The target is a cytoplasmic protein from Citricoccus.

Target sequence: MSQDPTETDGDLYATIFENEKVRVLEYRDTPGTRTHKHHHGDSLMVTLSDFQREITVAGSTRPVPLAANQVQWLPAQDHVGHNVGTTDTHVLFVELK

Starting nanobody, numbered sequentially along the chain: QVQLVESGGGLVQAGGSLRLSCAASGRISSKGFMGWFRQAPGKEREFVAAILWSSGSTYYADSVKGRFTISRDNAKNTVYLQMNSLKPEDTAVYYCAAIEHKDGSNVFDIDYYWGQGTQVTVSS

In silico complex, binder last:
């Protein structure tokens, strides 16, 4: 089963760095964009834009409003993301191997 | 610790306007948001609008886009909600909120600080 974000949503996720310790994904979208369901491993989420998203995990939807230039932990999960704000989402995910 | 006091609620006819105010005492984080939520009888509290305190970037629920405008006055530590073209469906208790992420743990660890709410009633 392929739930990797670069396969499910390859137009939104790009690998920008990878070595034996980490993979860094760059994520970009625009207001209204909704992803397919995909899997993130444990990662640091680094915001490069202000945004408001809704994240759905196992049918439960939660708001995730974030300012630019924040670093937050994202525990491993399957989710769907939805940009519900008026700004683009621009985020780096530093995935730990 | 921030304390929030709402004002400006009341009874208004459909099609009318109201302006809500929320004064914050205490410091609002530059990376924090302030906003408005509402709760109708028998329903869960729902998001209405938010504004990022530092930049003024705004966010709206679909049900209020084009009718409601959120704004802020940093000098007065106050956020406003201008509600135009009000509908009976907008009837609810409106809660001011300050929204901040907890430092460094989990993207879903969000602190909400709530006001006591102000009633908005829209008659047909």
């Amino acid at each position: 089963m392929s739930q990797d974000p670069t396969e499910t949503d390859g137009d939104l996720y790009a690998t920008i760095f990878e070595n034996e310790k980490v993979r860094v994904l760059e994520y970009r979208d625009t207001p209204g964009t909704r992803t397919h369901k995909h899997h993130h491993g444990d990662s640091l989420m680094v915001t490069l834009s202000d945004f408001q998203r809704e994240i759905t995990v196992a049918g439960s939807t939660r708001p995730v409003p974030l300012a630019a230039n924040q670093v937050q932990w994202l525990p491993a999960q399957d989710h769907v993301g939805h940009n519900v704000g008026t700004t683009d989402t621009h985020v780096l995910f530093v995935e730990l191997k | 610790q921030v304390q929030l006091v709402e004002s400006g609620g009341g009874l208004v006819q459909a099609g009318g306007s109201l302006r809500l105010s929320c004064a914050a005492s205490g410091r609002i984080s530059s990376k924090g948001f302030m906003g408005w939520f509402r709760q109708a009888p028998g329903k869960e509290r729902e998001f209405v609008a938010a504004i990022l305190w530092s930049s003024g970037s705004t966010y709206y629920a679909d049900s209020v886009k084009g009718r409601f405008t959120i704004s802020r006055d940093n000098a007065k530590n106050t956020v406003y909600l201008q509600m135009n073209s009000l509908k009976p469906e907008d009837t609810a208790v409106y809660y001011c909120a300050a929204i901040e992420h907890k430092d460094g743990s989990n993207v879903f660890d969000i602190d909400y600080y709530w006001g006591q709410g102000t009633q908005v009633t829209v008659s047909s």

All structures and binding outcomes here are computed predictions, not laboratory measurements.

## Step 1

Q: Would you expect K31Q and V107L to loosen the binder's hold on the target?

A: Yes, the predicted hold loosens, so the starting design remains the template, the best so far. Lys31 in CDR1 lies against the target's Gln70. Val107 in CDR3 meets the target's Met45 and Gln72 and pairs backbones with Trp73. Leucine may crowd this spot, but the variant has no reliable placement to examine.

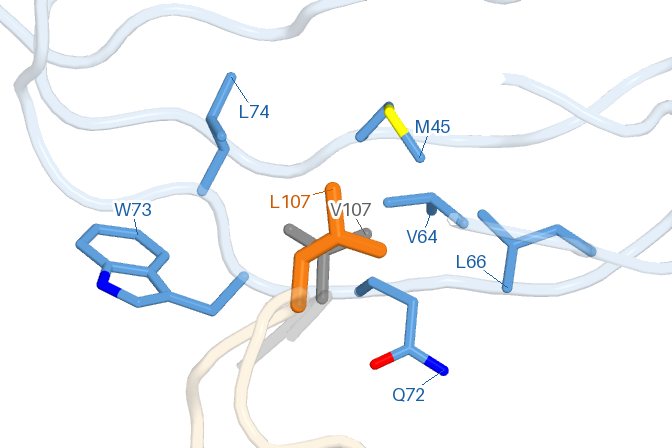
V107L near the target's Met45, Gln72 and Trp73, with the old side chain gray, the new one orange and target residues blue. Here and below, any dashes link polar atoms that lie close in one sampled model; the text goes by what most predictions agree on, which may be fewer bonds.

## Step 2

Q: Can the F33H, T58A variant out-bind the template?

A: Yes, it is predicted to, and it becomes the template. In CDR1, His33 keeps phenylalanine's contacts with the target's Pro65 and Leu66, and its polar ring adds a hydrogen bond to Gln52, a plausible source of the gain. In CDR2, Ala58 retains the bond to the target's Thr86, which needs only backbone.

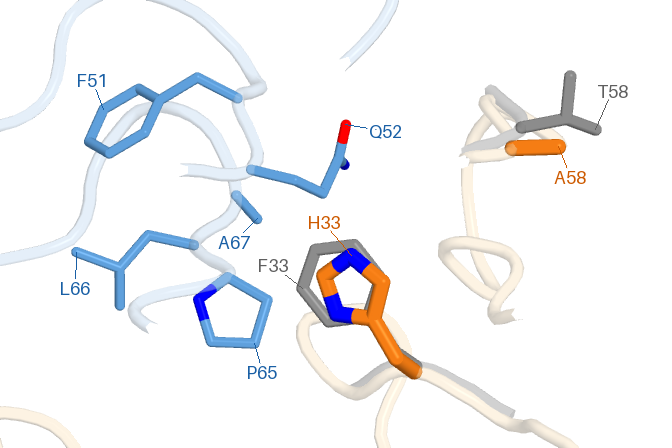
F33H and T58A, with the target's Gln52, Pro65 and Leu66.

## Step 3

Q: After K31E, Y59W, I99L and D103H, does binding go down?

A: No, predicted binding goes up, and all four carry forward. Trp59 in CDR2 covers the target's Gln52 and Pro65 as tyrosine did, with a broader ring. Glu31 stays against the target's Ala67 and Gln70 but drops lysine's hydrogen bond to Asn69. CDR3 positions 99 and 103 lose their faint contacts, while the binder's Ser57 gains a hydrogen bond to the target's Asp50. No single change can be credited.

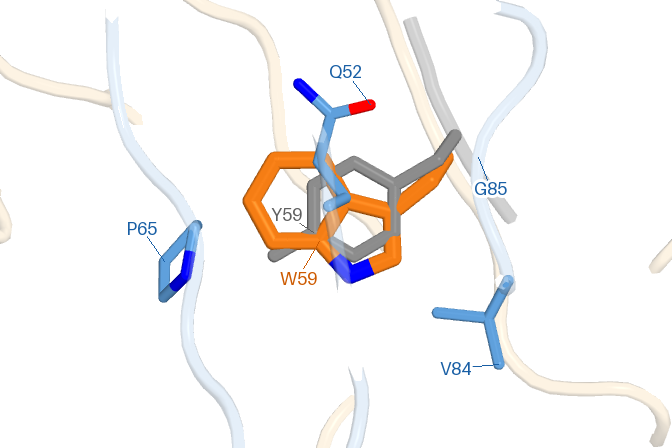
Y59W beside the target's Gln52 and Pro65.

## Step 4

Q: How do H33M, W59N, S105Q and N106I alter recognition of the target?

A: Predicted recognition worsens sharply, and the template stays. His33 and Trp59 both rest on the target's Pro65, while Ser105 and Asn106 in CDR3 lie along its Trp73. The variant cannot be placed with confidence. Removing both rings from the proline may be costly.

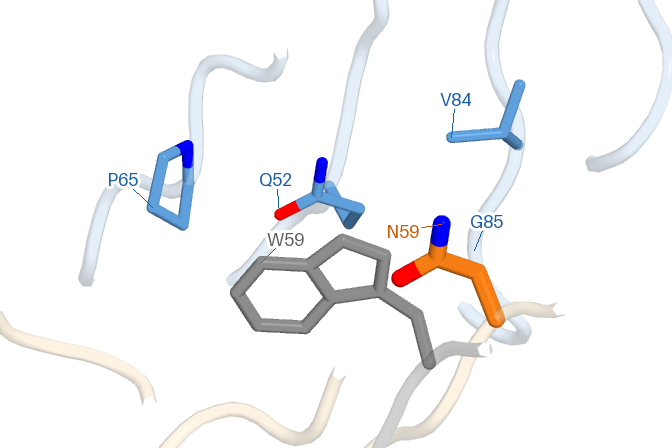
W59N with the target's Gln52 and Pro65.

## Step 5

Q: Should K102N and N106L weaken the binder's grip?

A: Yes, the modelled grip is far weaker, and no dependable pose emerges. Lys102 in CDR3 only grazes the target's Gln72, whereas Asn106 sits against Trp73 and Pro75. That makes the bulkier, nonpolar Leu106 the likelier cause.

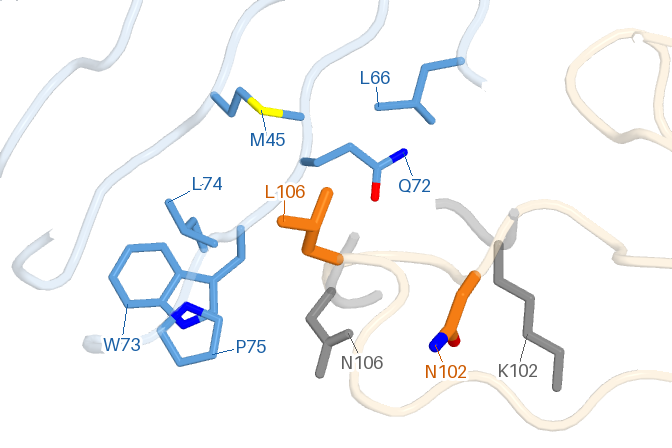
N106L and K102N near the target's Gln72, Trp73 and Pro75.

## Step 6

Q: Can H33W, L52K, S55R and V107T together beat the template?

A: No, the prediction falls far short, leaving the binding mode uncertain. Lys52 and Arg55 put positive charge in CDR2, where leucine and serine sat by the target's Asp50, yet no benefit shows. Trp33 adds bulk where histidine met the target's Pro65, and Thr107 brings a hydroxyl to valine's greasy site by Met45 and Val64. Any of these could hurt.

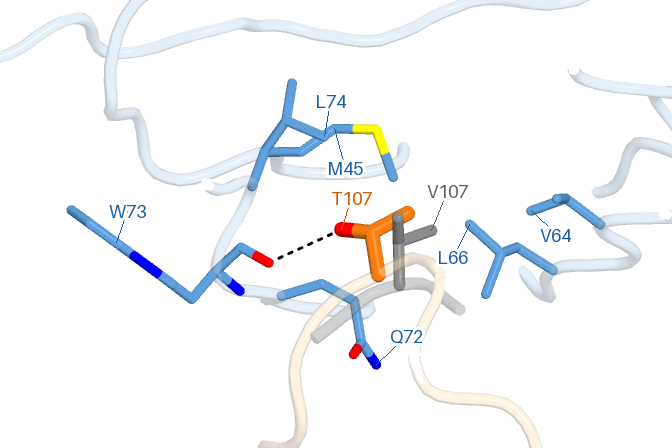
V107T with the target's Met45, Val64 and Trp73.

## Step 7

Q: Does binding drop with W59Y, H101N, S105G and N106S?

A: No, predicted binding stays about level, and the template is kept. Tyr59 loses the target's Pro65, Asn101 in CDR3 keeps its Leu66 but loses Gln72, and Ser106 only brushes Trp73 and Pro75. Gly105 preserves serine's backbone pairing with the target's Trp73, which needs no side chain. Small residues seem tolerated here, though the thinner contacts do not explain the tie.

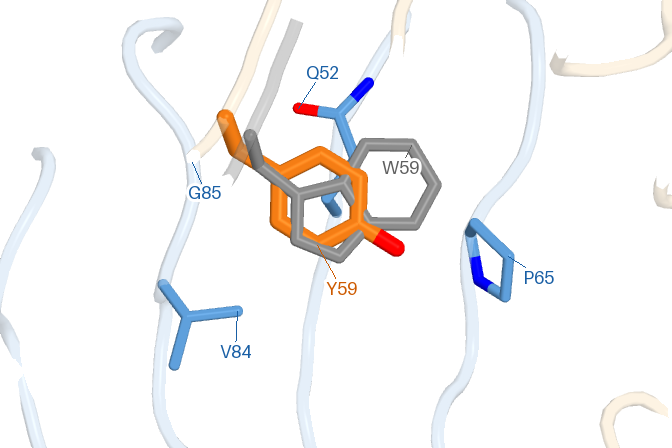
W59Y beside the target's Gln52 and Pro65.

## Step 8

Q: What do K102E and N106K do to recognition?

A: Computed recognition becomes much worse. Glu102 loses lysine's light touch on the target's Gln72, and Lys106 keeps Pro75 but leaves Trp73. The binder's Ser57, Val107 and Ile110 also lose contacts, suggesting a disturbance across the interface.

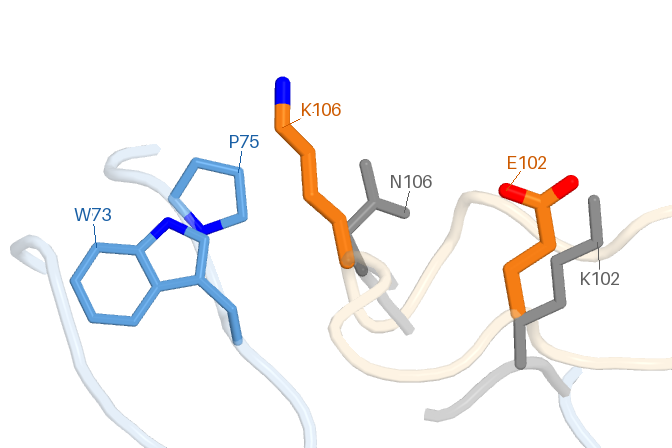
N106K and K102E with the target's Trp73 and Pro75.

## Step 9

Q: Would you expect S57T and N106I to loosen the hold?

A: Yes, the predicted hold loosens greatly, with no trustworthy pose. Both changes add branching. In CDR2, threonine's methyl could disturb Ser57's hydrogen bond to the target's Asp50, while isoleucine may fit poorly in Asn106's place by Trp73 and Pro75.

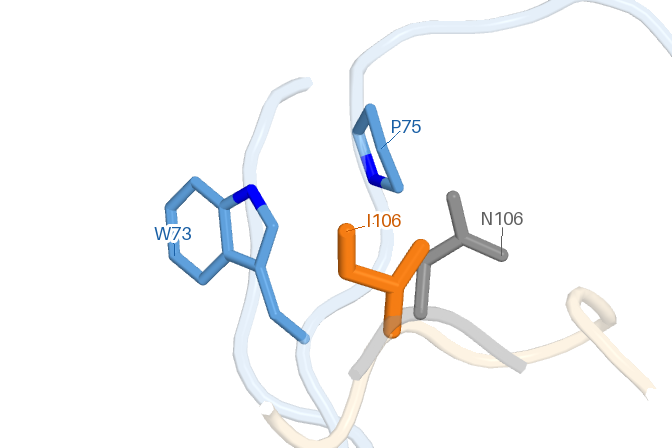
N106I near the target's Trp73 and Pro75.

## Step 10

Q: Can the S105Y, Y112N variant outdo the template?

A: No, it is predicted to bind far less well. Tyr105 loses serine's backbone pairing with the target's Trp73, perhaps because the ring holds the chains apart. Asn112 in CDR3 gives up tyrosine's marginal contact with the target's Pro63, and the binder's Ser57, Val107 and Ile110 again lose contacts.

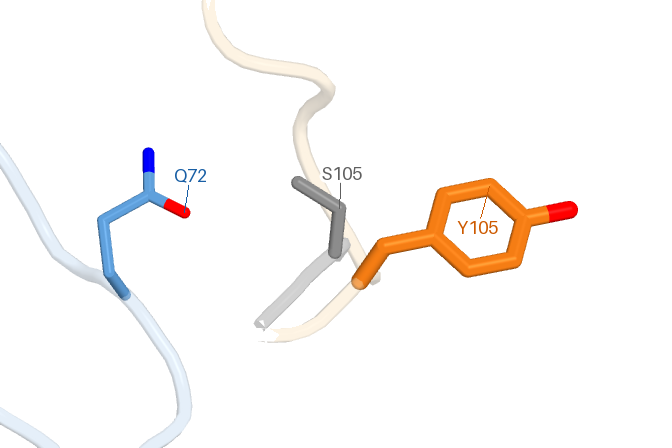
S105Y with the target's Gln72.

## Step 11

Q: After L52N and N106W, does binding fall?

A: Yes, it falls steeply in the prediction, and no clear pose is found. Asn52 replaces the nonpolar surface that leucine sets against the target's Asp50 and Ala67. Trp106 is another large replacement beside the target's Trp73 and Pro75, where room may be limited.

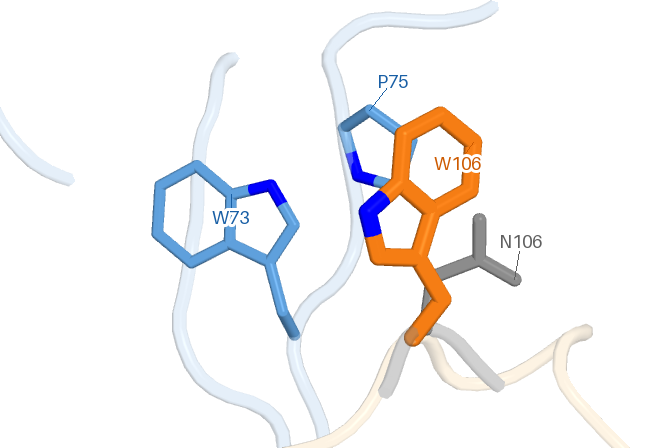
N106W near the target's Trp73 and Pro75.

## Step 12

Q: How do L99F and F108E affect recognition?

A: Predicted recognition worsens. Phe99 newly reaches the target's Pro65, and Glu108 in CDR3 forms a salt bridge with its Arg62. However, Phe108's contacts with the target's Ile55, Val64 and Gln77 vanish. A charge pair probably cannot repay the loss of that largely hydrophobic packing.

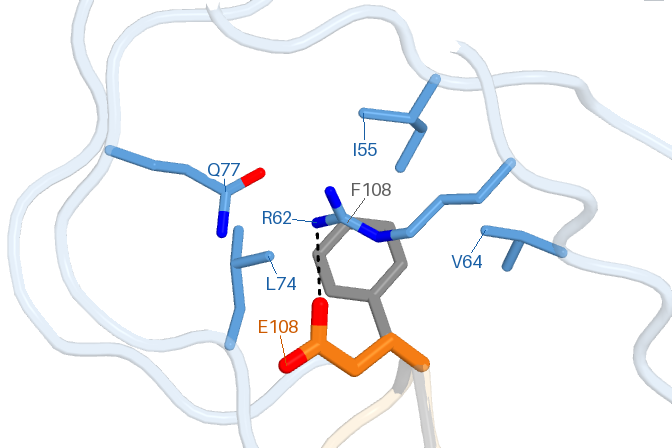
F108E with the target's Ile55, Arg62, Val64 and Gln77.

## Step 13

Q: Should L52V and Y112L slacken the binder's grip?

A: Yes, the modelled grip is much weaker. The shorter Val52 still meets the target's Asp50 but misses Ala67, and Leu112 lets go of Pro63. The binder's Ser55 gains a hydrogen bond to Asp50, but its Val107 and Ile110 lose contacts. Those losses also accompanied Y112N, so Tyr112 may help support CDR3.

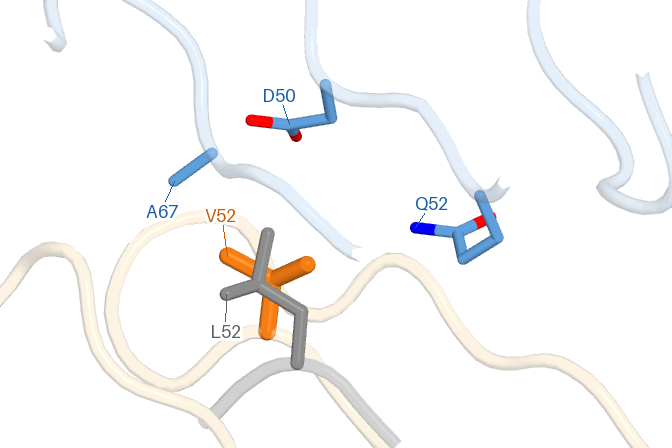
L52V beside the target's Asp50 and Ala67.

## Step 14

Q: Can H33S, S55W, W59T and F108M together out-bind the template?

A: No, predicted binding is far poorer, and the placement is unreliable. The binder loses the rings that cover the target's Pro65 and its Ile55–Val64 patch, while Trp55 adds bulk near Asp50. Their separate costs are unknown.

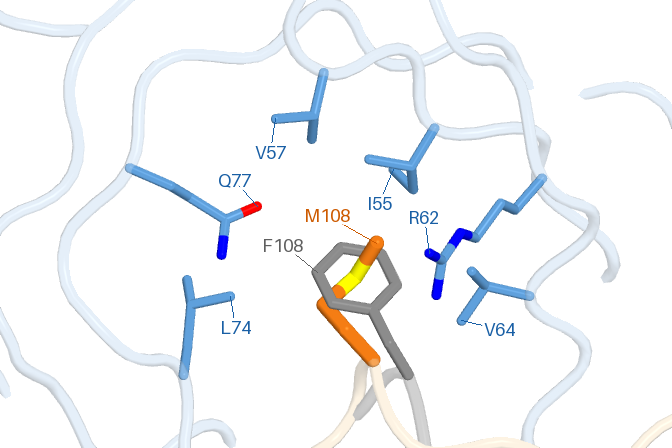
F108M with the target's Ile55, Arg62 and Val64.

## Step 15

Q: Does binding decline with H33Y and W59Y?

A: Yes, it declines in the model. Tyr33 keeps histidine's contact with the target's Pro65 and makes hydrogen bonds to Gln52 and the backbone of Phe51 and Leu66. Tyr59 loses the target's Pro65, but it did so in the tie of step 7 too. The contacts do not readily explain this decline.

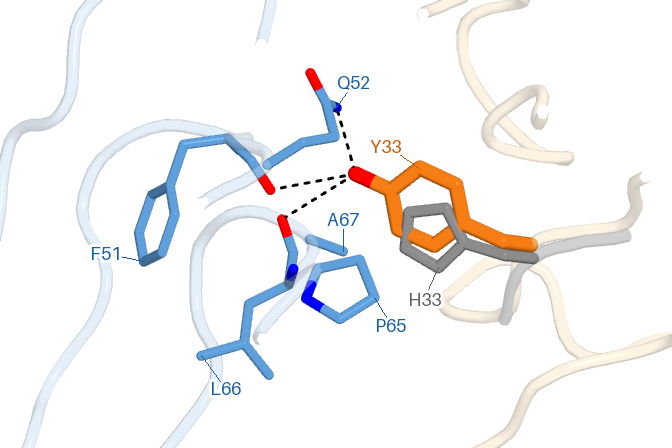
H33Y with the target's Phe51, Gln52, Pro65 and Leu66.

## Step 16

Q: How does recognition respond to L52P, H101N, N106T and F108V?

A: It is predicted to worsen greatly, with no convincing pose. Asn101 was tolerated in step 7, so suspicion falls on the others. Pro52 may distort CDR2 by the target's Asp50, Thr106 adds branching near its Trp73, and Val108 offers Ile55 less surface than phenylalanine.

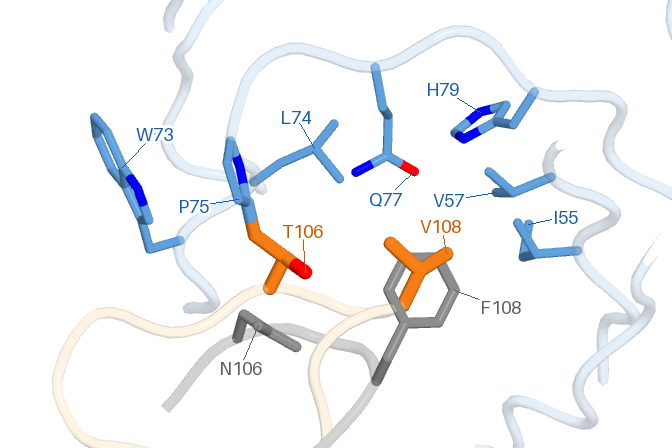
F108V and N106T with the target's Ile55, Trp73 and Pro75.

## Step 17

Q: Would you expect S29D and M34I to loosen the hold?

A: No, the predicted hold tightens, and this becomes the template. Neither CDR1 position touches the target steadily, before or after. Yet the binder's His33 and Ser57 gain contacts with the target's Gln52, and Ser55 hydrogen-bonds to its Asp50. The effect is presumably indirect, perhaps through loop shape.

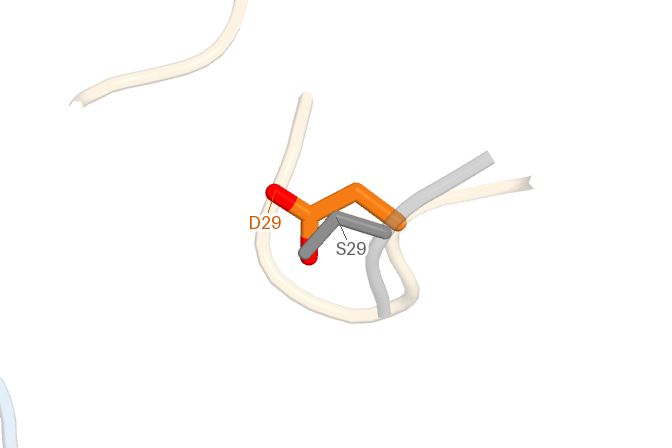
S29D, with no target residue close enough to draw.

## Step 18

Q: Can the W59Y, H101P variant beat the template?

A: No, it is predicted to fall short. Tyr59 keeps the target's Gln52, Pro65 and Val84 but loses Pro63. Pro101 merely skims the target's Leu66 and Gln72, where histidine rested against both and Pro65. Reduced coverage at either position could be responsible.

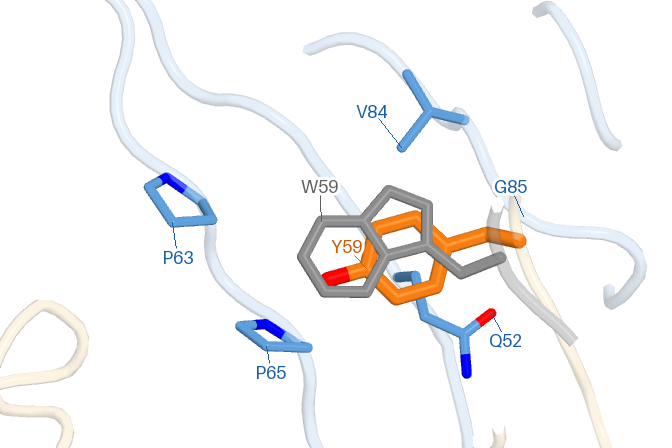
W59Y with the target's Gln52, Pro63, Pro65 and Val84.

## What this target wants

The best design comes from step 17 and carries S29D, K31E, F33H, M34I, T58A, Y59W, I99L and D103H. It is predicted to bind far better than the start, with a confidently modelled interface.

Final sequence: QVQLVESGGGLVQAGGSLRLSCAASGRIDSEGHIGWFRQAPGKEREFVAAILWSSGSAWYADSVKGRFTISRDNAKNTVYLQMNSLKPEDTAVYYCAALEHKHGSNVFDIDYYWGQGTQVTVSS

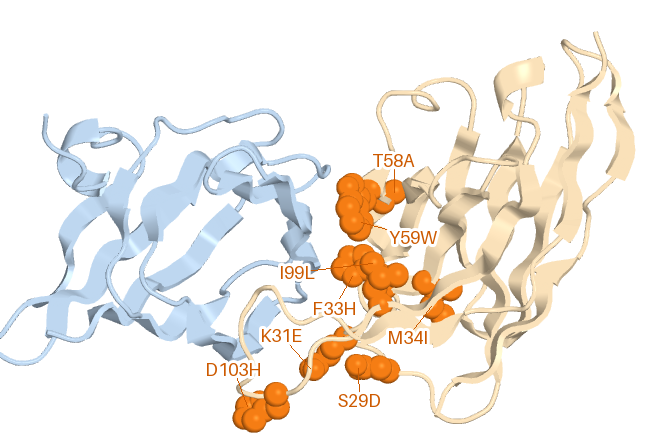
The final complex, with the target pale blue, the binder pale orange and side chains that differ from the start as orange spheres.

The predictions favor rings around the target's Pro65: His33, which also hydrogen-bonds to the target's Gln52, with Trp59 and His101. In CDR2 they favor Leu52 against the target's Ala67, and small hydroxyl side chains at 55 and 57 for its Asp50.

In CDR3, binder positions 105 and 107 pair backbones with the target's Trp73. The favored residues are serine or glycine at 105, asparagine or serine at 106, and valine at 107. Phe108 and Ile110 supply hydrophobic cover for the target's Ile55, Val64, Pro63 and Pro65.

The predictions disfavor bulk at 105, large or branched replacements at 106, and replacing Leu52, Phe108 or Tyr112. Extra hydrogen bonds or a salt bridge do not guarantee a gain. Since changes always come in groups, each positional preference remains an inference.